Editing an antibody Fv against a cyanobacterial Trp-rich protein

The target was the TIGR02450 family Trp-rich protein from Cyanophyceae: MARKQKFPHLVGSKWTACQKIDGWRHFQVVNRKNKGNWVFAEIVAACDPEVRLWINAKLLKDQEIWAAGWQSLQEQELSRV

The starting Fv, numbered sequentially along each chain, was: VH: EVQLQQSGPVLVKPGASVKISCKASGYTISDFFMHWVRQSNGKSLEWIGRIYPAIRVISYKHNFKDKASLTVDKSSSTAYMELHSLTSEDSAVYYCARGDFDYWGQGTTLTVSS VL: QAVVTQESALTTSPGETVTLTCRSSTGAVTTSNYPNWVQEKPDHLFTGLIAGTSNRLPGVPARFSGSLIGDKAALTITGAQTEDEAIYFCALYYRGVHVFGGGTKLTVL

Here is the predicted structure of the unmutated complex.
Amino acid sequence: MARKQKFPHLVGSKWTACQKIDGWRHFQVVNRKNKGNWVFAEIVAACDPEVRLWINAKLLKDQEIWAAGWQSLQEQELSRV
Amino acid sequence: EVQLQQSGPVLVKPGASVKISCKASGYTISDFFMHWVRQSNGKSLEWIGRIYPAIRVISYKHNFKDKASLTVDKSSSTAYMELHSLTSEDSAVYYCARGDFDYWGQGTTLTVSS
Amino acid sequence: QAVVTQESALTTSPGETVTLTCRSSTGAVTTSNYPNWVQEKPDHLFTGLIAGTSNRLPGVPARFSGSLIGDKAALTITGAQTEDEAIYFCALYYRGVHVFGGGTKLTVL
């Protein structure tokens, strides 16, 4: 996907995990780094700053794993057809 | 250079379980999905499942959900697939493949004999 | 139950342009299906060519390109070489699962 391979505004972006990660669903990207040809995002749980990890930012494009924004559980279920 | 080295061929009886390994080198194993794919009789490929180790996201094709179990040991940089309740229909060559299917292991031949 | 369909065999000659296609039983292939192309050479030597419709993977010769043509994903080899004789698989992504096509055997004569 040509235009969407770049991650404009990656740092600061908010995401909802479709399955809880370490007990949390809502995350924010707080940092980024390049590793070879790949972009990695550091995500931090919205309510627990000790829950933080690096993921390949490409995963944020996968709607089976992440939804954009901090969504309620009902909003997430409705966006899946 | 990225390499995926799989465990050797396995011959087992029906009903057994087997664990196939895939050792990754040249990159950090938790940075990418690891896929598992099988090829029967040198024909079509069947995708079995994938695991993203950093956040333990695992997906299976529905017909493999009770057949396969995927894990990763980050300290040894090794992905594993355990196959359960084997039948002769599970005889195939099994591959691990990284993220975008860019790098593949050499394959592990599984023979389930009567 | 998506079925991914590819030509079973194609023949080309060195220097010619050949296009392999990848059709989905569920409808038109889009970028959301994240089409991937993989080459299989003897003895079970698999390497990736294209990821995400058109992204050529590192080390893949420039003669390989990926695109969407009509309702299908396509792999085009511009100026085929004899070493391109291989089996080519596509894979399409559907809601968390990947489905491979049956593969196209390309013969270069």

All structures and binding changes here came from a computational model's assessment of each variant, not from measurement.

The first candidate carried heavy A54Y in CDR-H2, where the alanine had only grazed target L53 and W54. Predicted binding was far weaker, and the edit was dropped. The model could not place the complex reliably, so there were no new contacts to read, though a long, rigid ring may have been too much for that space.

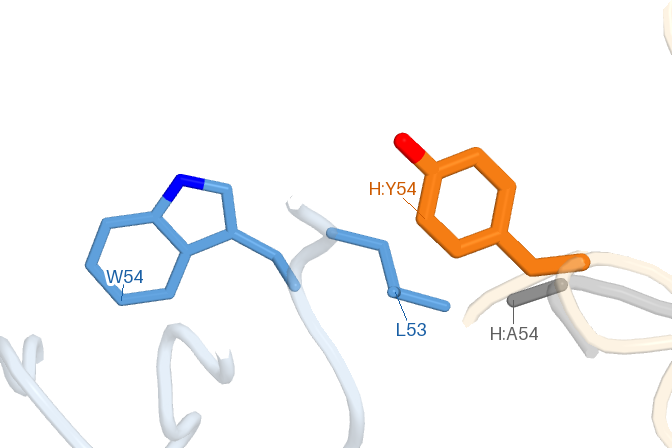
Heavy A54Y beside target L53 and W54, with the old side chain in gray, the new one in orange and target residues in blue. Throughout, dashed lines are the polar contacts of just the one model drawn; a bond that most other predictions lack is treated as absent in the text.

The next candidate paired heavy I55W in CDR-H2 with light R95S in CDR-L3. The isoleucine had rested against target I21 and L53, and the arginine had formed a salt bridge with target E64. The pair was predicted to bind far worse than the starting design, again without a trustworthy pose. Crowding by the indole, loss of the charge pair, or both could have been responsible.

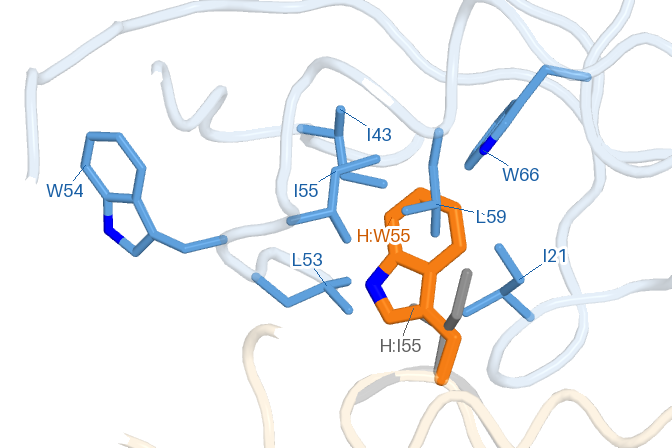
Heavy I55W, overlaid on the earlier design's pose, among target I21, I43, L53, W54, I55, L59 and W66.

Heavy S30T in CDR-H1 then came together with heavy A54I. The serine had made no lasting contact with the target, while the alanine lay at the edge of target L53 and W54. The modelled interface improved, and this became the best design so far. Heavy T30 still had no steady partner, but heavy I54 packed against target L53, and heavy D31 gained a backbone hydrogen bond to target N56. A branched aliphatic side chain plausibly fitted against the leucine where tyrosine could not, although neither edit was tested alone.

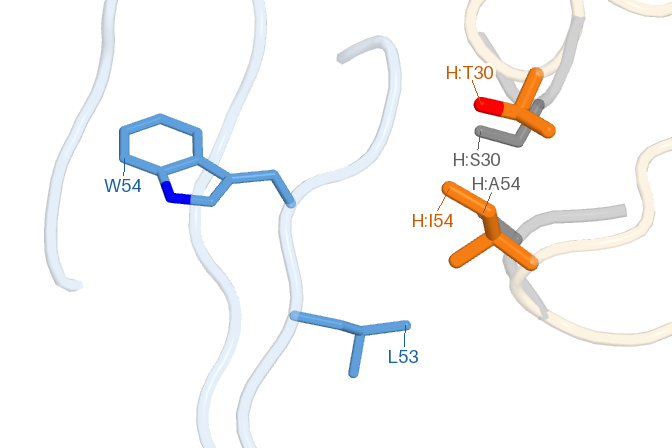
Heavy A54I and S30T, shown with target L53 and W54.

On that background, light R56Q replaced a CDR-L2 arginine that just brushed target M1. Predicted binding was essentially unchanged, and the edit was not kept. The glutamine made only glancing contact with target M1 and R3, suggesting that the position was too peripheral for its charge to matter much.

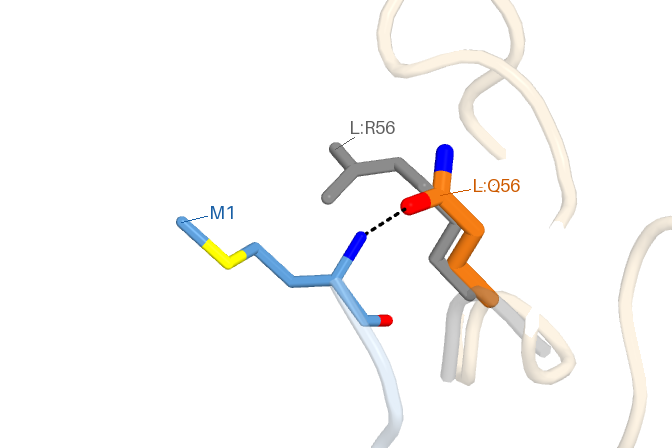
Light R56Q near target M1.

Heavy V57Y changed a CDR-H2 valine that lay against target I65. The edit was predicted to boost binding and was carried forward. The tyrosine leaned on the same isoleucine, while heavy I55 lost a contact with target L59. No new partner accounted for the gain, but the broad ring may have covered target I65 more fully than valine had.

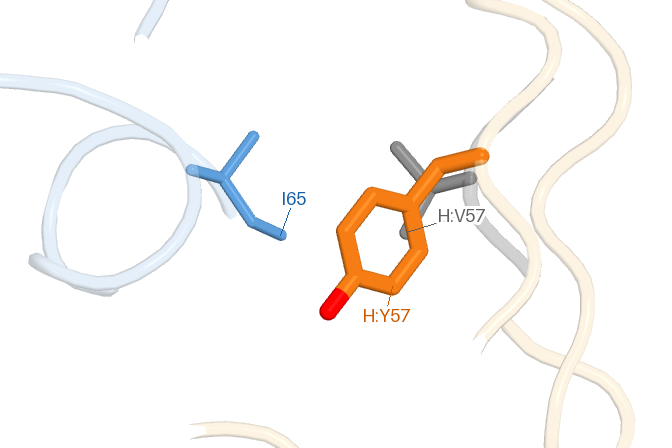
Heavy V57Y beside target I65.

In CDR-L3, light Y93L replaced a tyrosine that both packed against target D62 and hydrogen-bonded to it. The modelled interface deteriorated sharply relative to the best design so far. The leucine found no stable contact with the target. It was shorter and had no donor to offer a carboxylate, which probably explained why both interactions disappeared.

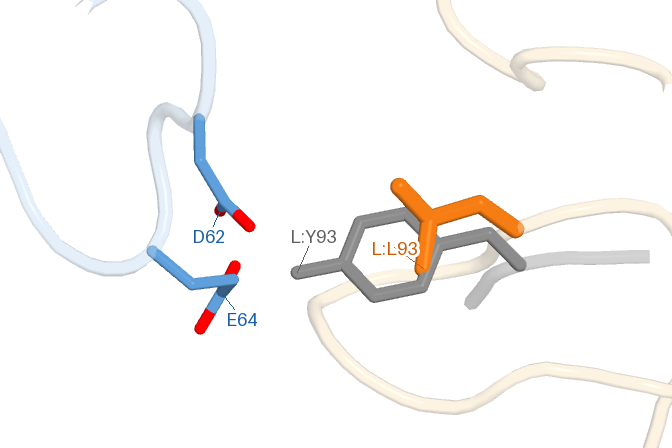
Light Y93L with target D62 and E64.

Light P58V, in CDR-L2, altered a proline that sat against target A2. Predicted binding held about level, so the proline stayed. Valine made the same contact, and one small nonpolar side chain apparently served as well as the other beside the target's N-terminus.

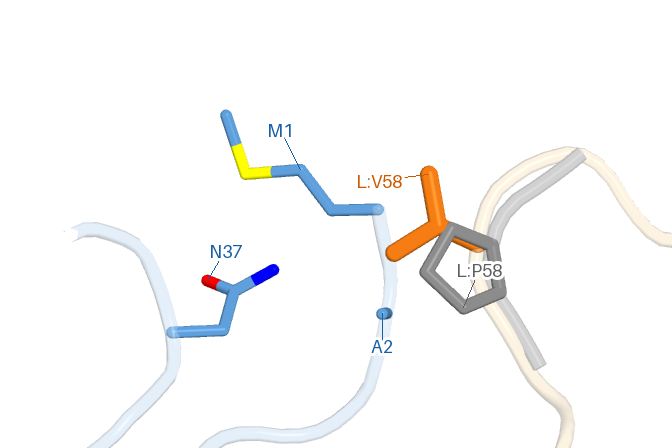
Light P58V near target M1, A2 and N37.

Another candidate combined light Y34R in CDR-L1 with light Y93F. Light Y34 had touched target K58 in the starting model but had no steady contact at this stage, and light Y93 still held target D62. This candidate was predicted to bind worse and was set aside. The new arginine packed against target D62 and formed a salt bridge with it, the phenylalanine lay against target E64 instead, and light R95 picked up target V81. These gains may not have repaid the loss of the hydrogen bond from light Y93, though the arginine could have carried its own cost.

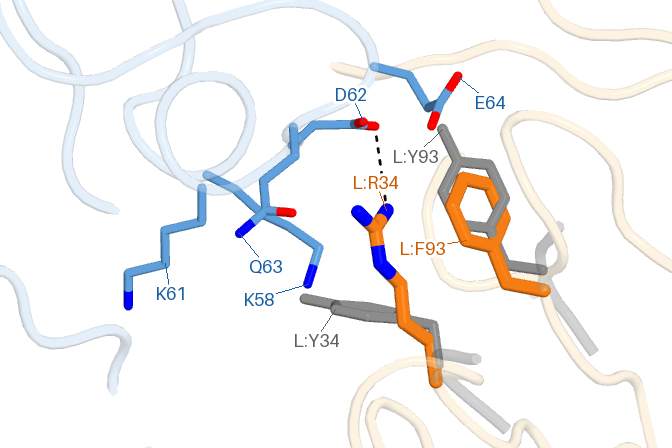
Light Y34R and Y93F among target K58, K61, D62, Q63 and E64.

Heavy Y52I replaced a CDR-H2 tyrosine that nestled against target I55, N56 and L59 and hydrogen-bonded to the backbone of that asparagine. Predicted binding was much weaker. The isoleucine touched target L59 and I65 but could not supply the hydrogen bond. Its neighbours changed too: heavy D31 lost its backbone bond to target N56, heavy F33 came off target I65, and heavy Y57 gained a contact with target Q19. The tyrosine, which was retained, seemed to help set how the surrounding loops met the target.

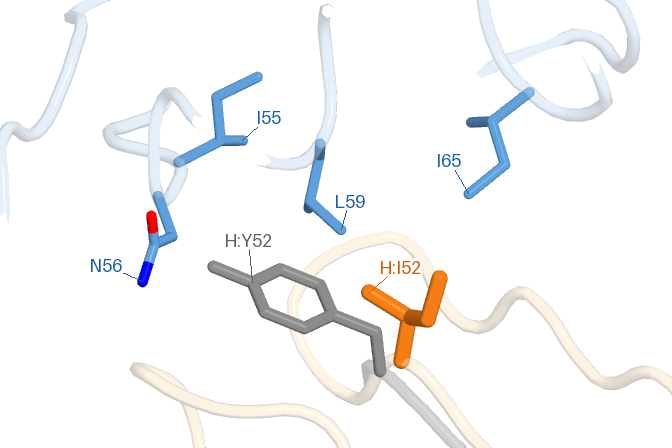
Heavy Y52I with target I55, N56, L59 and I65.

Heavy I55F was next tried with heavy D100E in CDR-H3. The isoleucine had been in contact with target I21, and the aspartate had formed a salt bridge with target K58. Together the edits were predicted to diminish binding, and neither was kept. Yet the phenylalanine reached target I21, I55, L59 and I65, and the glutamate preserved the salt bridge while packing against target W38 and K58. The contacts therefore did not explain the loss; either larger side chain may have strained an already close fit.

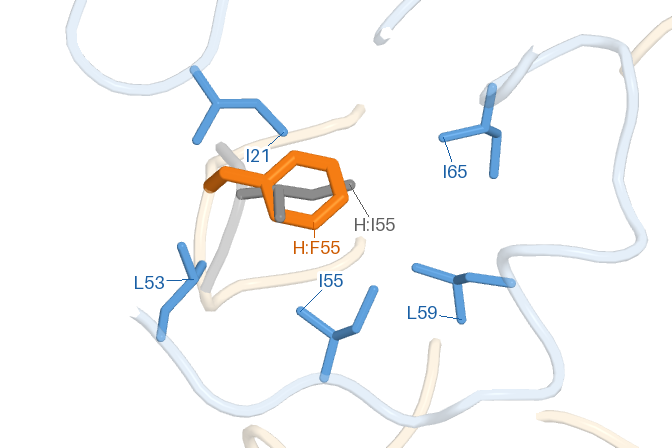
Heavy I55F among target I21, L53, I55, L59 and I65.

Heavy G99M put a side chain on a CDR-H3 glycine that had no consistent contact with the target. Predicted binding was stronger, and the edit joined heavy S30T, A54I and V57Y in the best design so far. The methionine settled against target W38, which heavy F32 also touched. A flexible, polarizable thioether suits an indole ring, and it probably covered surface that glycine had left bare.

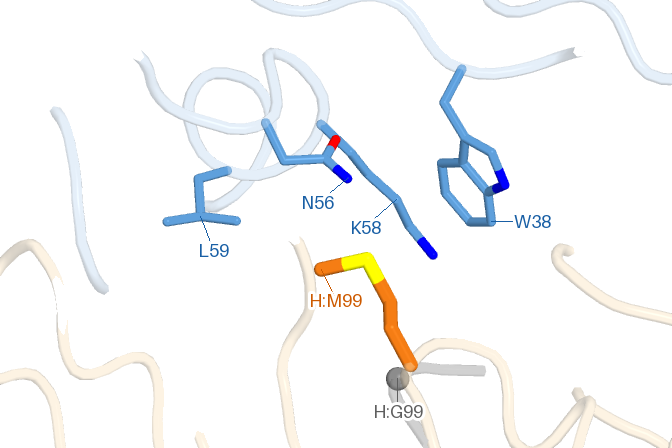
Heavy G99M with target W38, N56, K58 and L59.

The following candidate combined heavy R98N in CDR-H3 with light Y34E. The arginine had only skimmed target W38, while the tyrosine, in this model, lay against target K58 and hydrogen-bonded to it. The modelled interface was about as good as before, and the pair was not adopted. The asparagine made no steady contact and the glutamate scarcely reached target K58, but heavy D102 gained a salt bridge with target R3. That new pairing may have offset what was lost at the lysine.

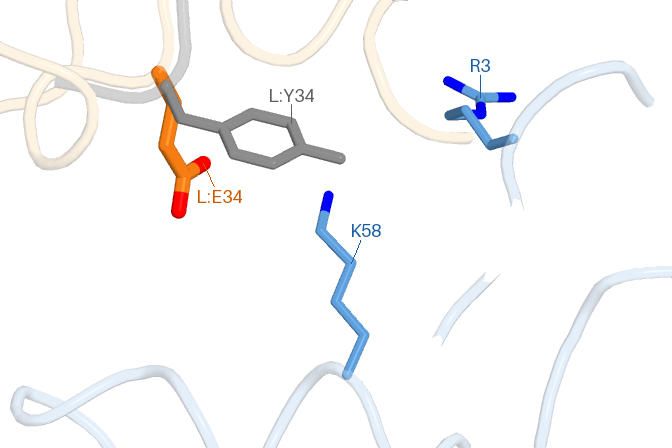
Light Y34E, shown with target R3 and K58.

Light R56H returned to the CDR-L2 arginine, now in faint contact with target M1 and R3. Predicted binding hardly moved, and the arginine remained. Histidine merely brushed target M1, A2 and R3, which, like the glutamine result, pointed to a position that contributed little.

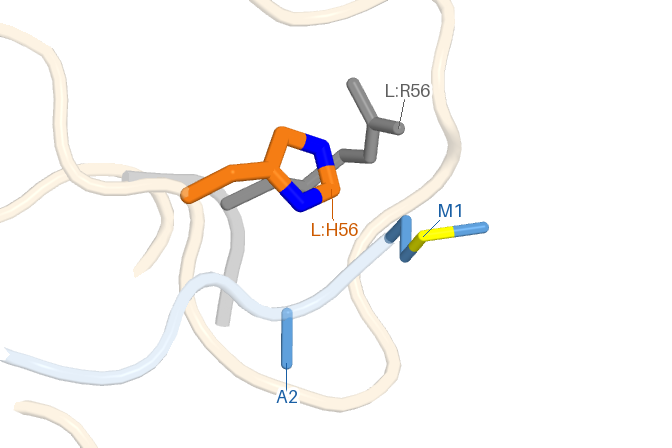
Light R56H near target M1 and A2.

Heavy F32Y added a hydroxyl to the CDR-H1 phenylalanine that rested on target W38. The candidate was predicted to bind worse and was dropped. The tyrosine kept the packing and even hydrogen-bonded to the tryptophan, so the contacts gave no clear reason. Perhaps accommodating a polar group there cost more than the bond returned.

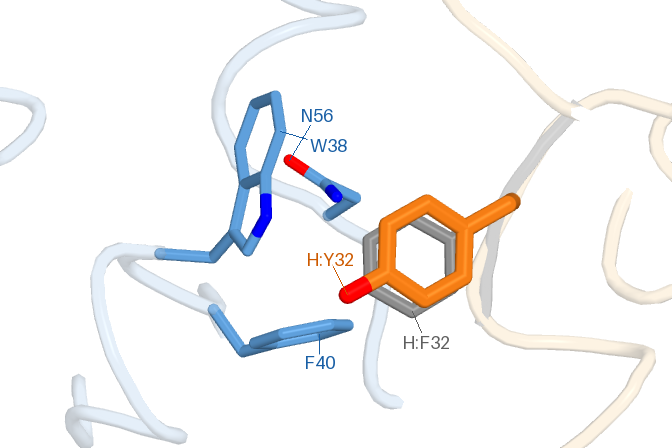
Heavy F32Y with target W38, F40 and N56.

Heavy Y57I exchanged the tyrosine lying on target I65 for a branched aliphatic residue. The modelled interface deteriorated, and the tyrosine was kept. Isoleucine still touched target I65, as the original valine had. Since both fared worse than tyrosine, the ring's breadth or reach probably mattered more than hydrophobicity alone.

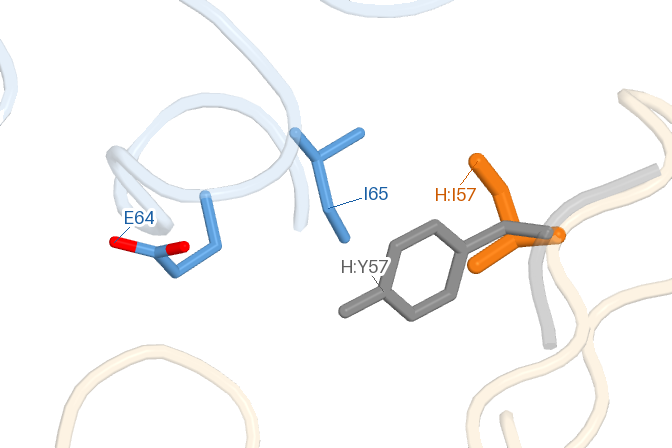
Heavy Y57I beside target E64 and I65.

The best design overall carried heavy S30T, A54I, V57Y and G99M with an unchanged light chain. Its interface was modelled with confidence, and it was predicted to bind far better than the starting design. Its sequence was: VH: EVQLQQSGPVLVKPGASVKISCKASGYTITDFFMHWVRQSNGKSLEWIGRIYPIIRYISYKHNFKDKASLTVDKSSSTAYMELHSLTSEDSAVYYCARMDFDYWGQGTTLTVSS VL: QAVVTQESALTTSPGETVTLTCRSSTGAVTTSNYPNWVQEKPDHLFTGLIAGTSNRLPGVPARFSGSLIGDKAALTITGAQTEDEAIYFCALYYRGVHVFGGGTKLTVL

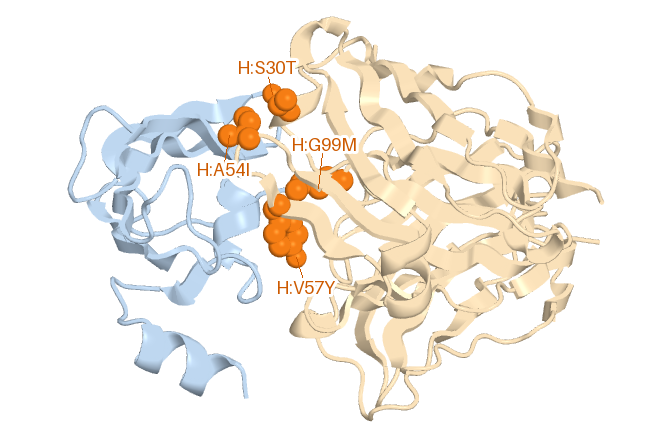
The whole final complex, with the target in pale blue, the binder in pale orange and the side chains that differ from the start as orange spheres.

Taken together, the predictions favored a binder that extended its nonpolar packing while keeping its polar anchors. The hydrophobic surface formed by target I21, L53, I55, L59 and I65 was best met by tyrosine at heavy 52, with its bond to the backbone of target N56, isoleucines at heavy 54 and 55, and an aromatic ring at heavy 57, alongside the unedited heavy F33. Target W38 was best served by phenylalanine at heavy 32 and methionine at heavy 99. Among the polar contacts, the clearest preference was for tyrosine at light 93, hydrogen-bonded to target D62. The best design also kept light Y34 on target K58, and salt bridges from heavy D31, R50 and D100 and light R95 to target K35, D62, K58 and E64 respectively, although none of these was tested in isolation.

The predictions argued against aliphatic replacements for the tyrosines at heavy 52, heavy 57 and light 93, and against tyrosine at heavy 32 or 54. Aromatics at heavy 55 also looked unfavorable, though they appeared only in paired edits, and changes at light 56 and 58 offered little. Extra contacts alone did not ensure stronger predicted binding: the favored designs added side chains that fitted against target W38, L53 and I65 and left the hydrogen bonds of heavy Y52 and light Y93 in place.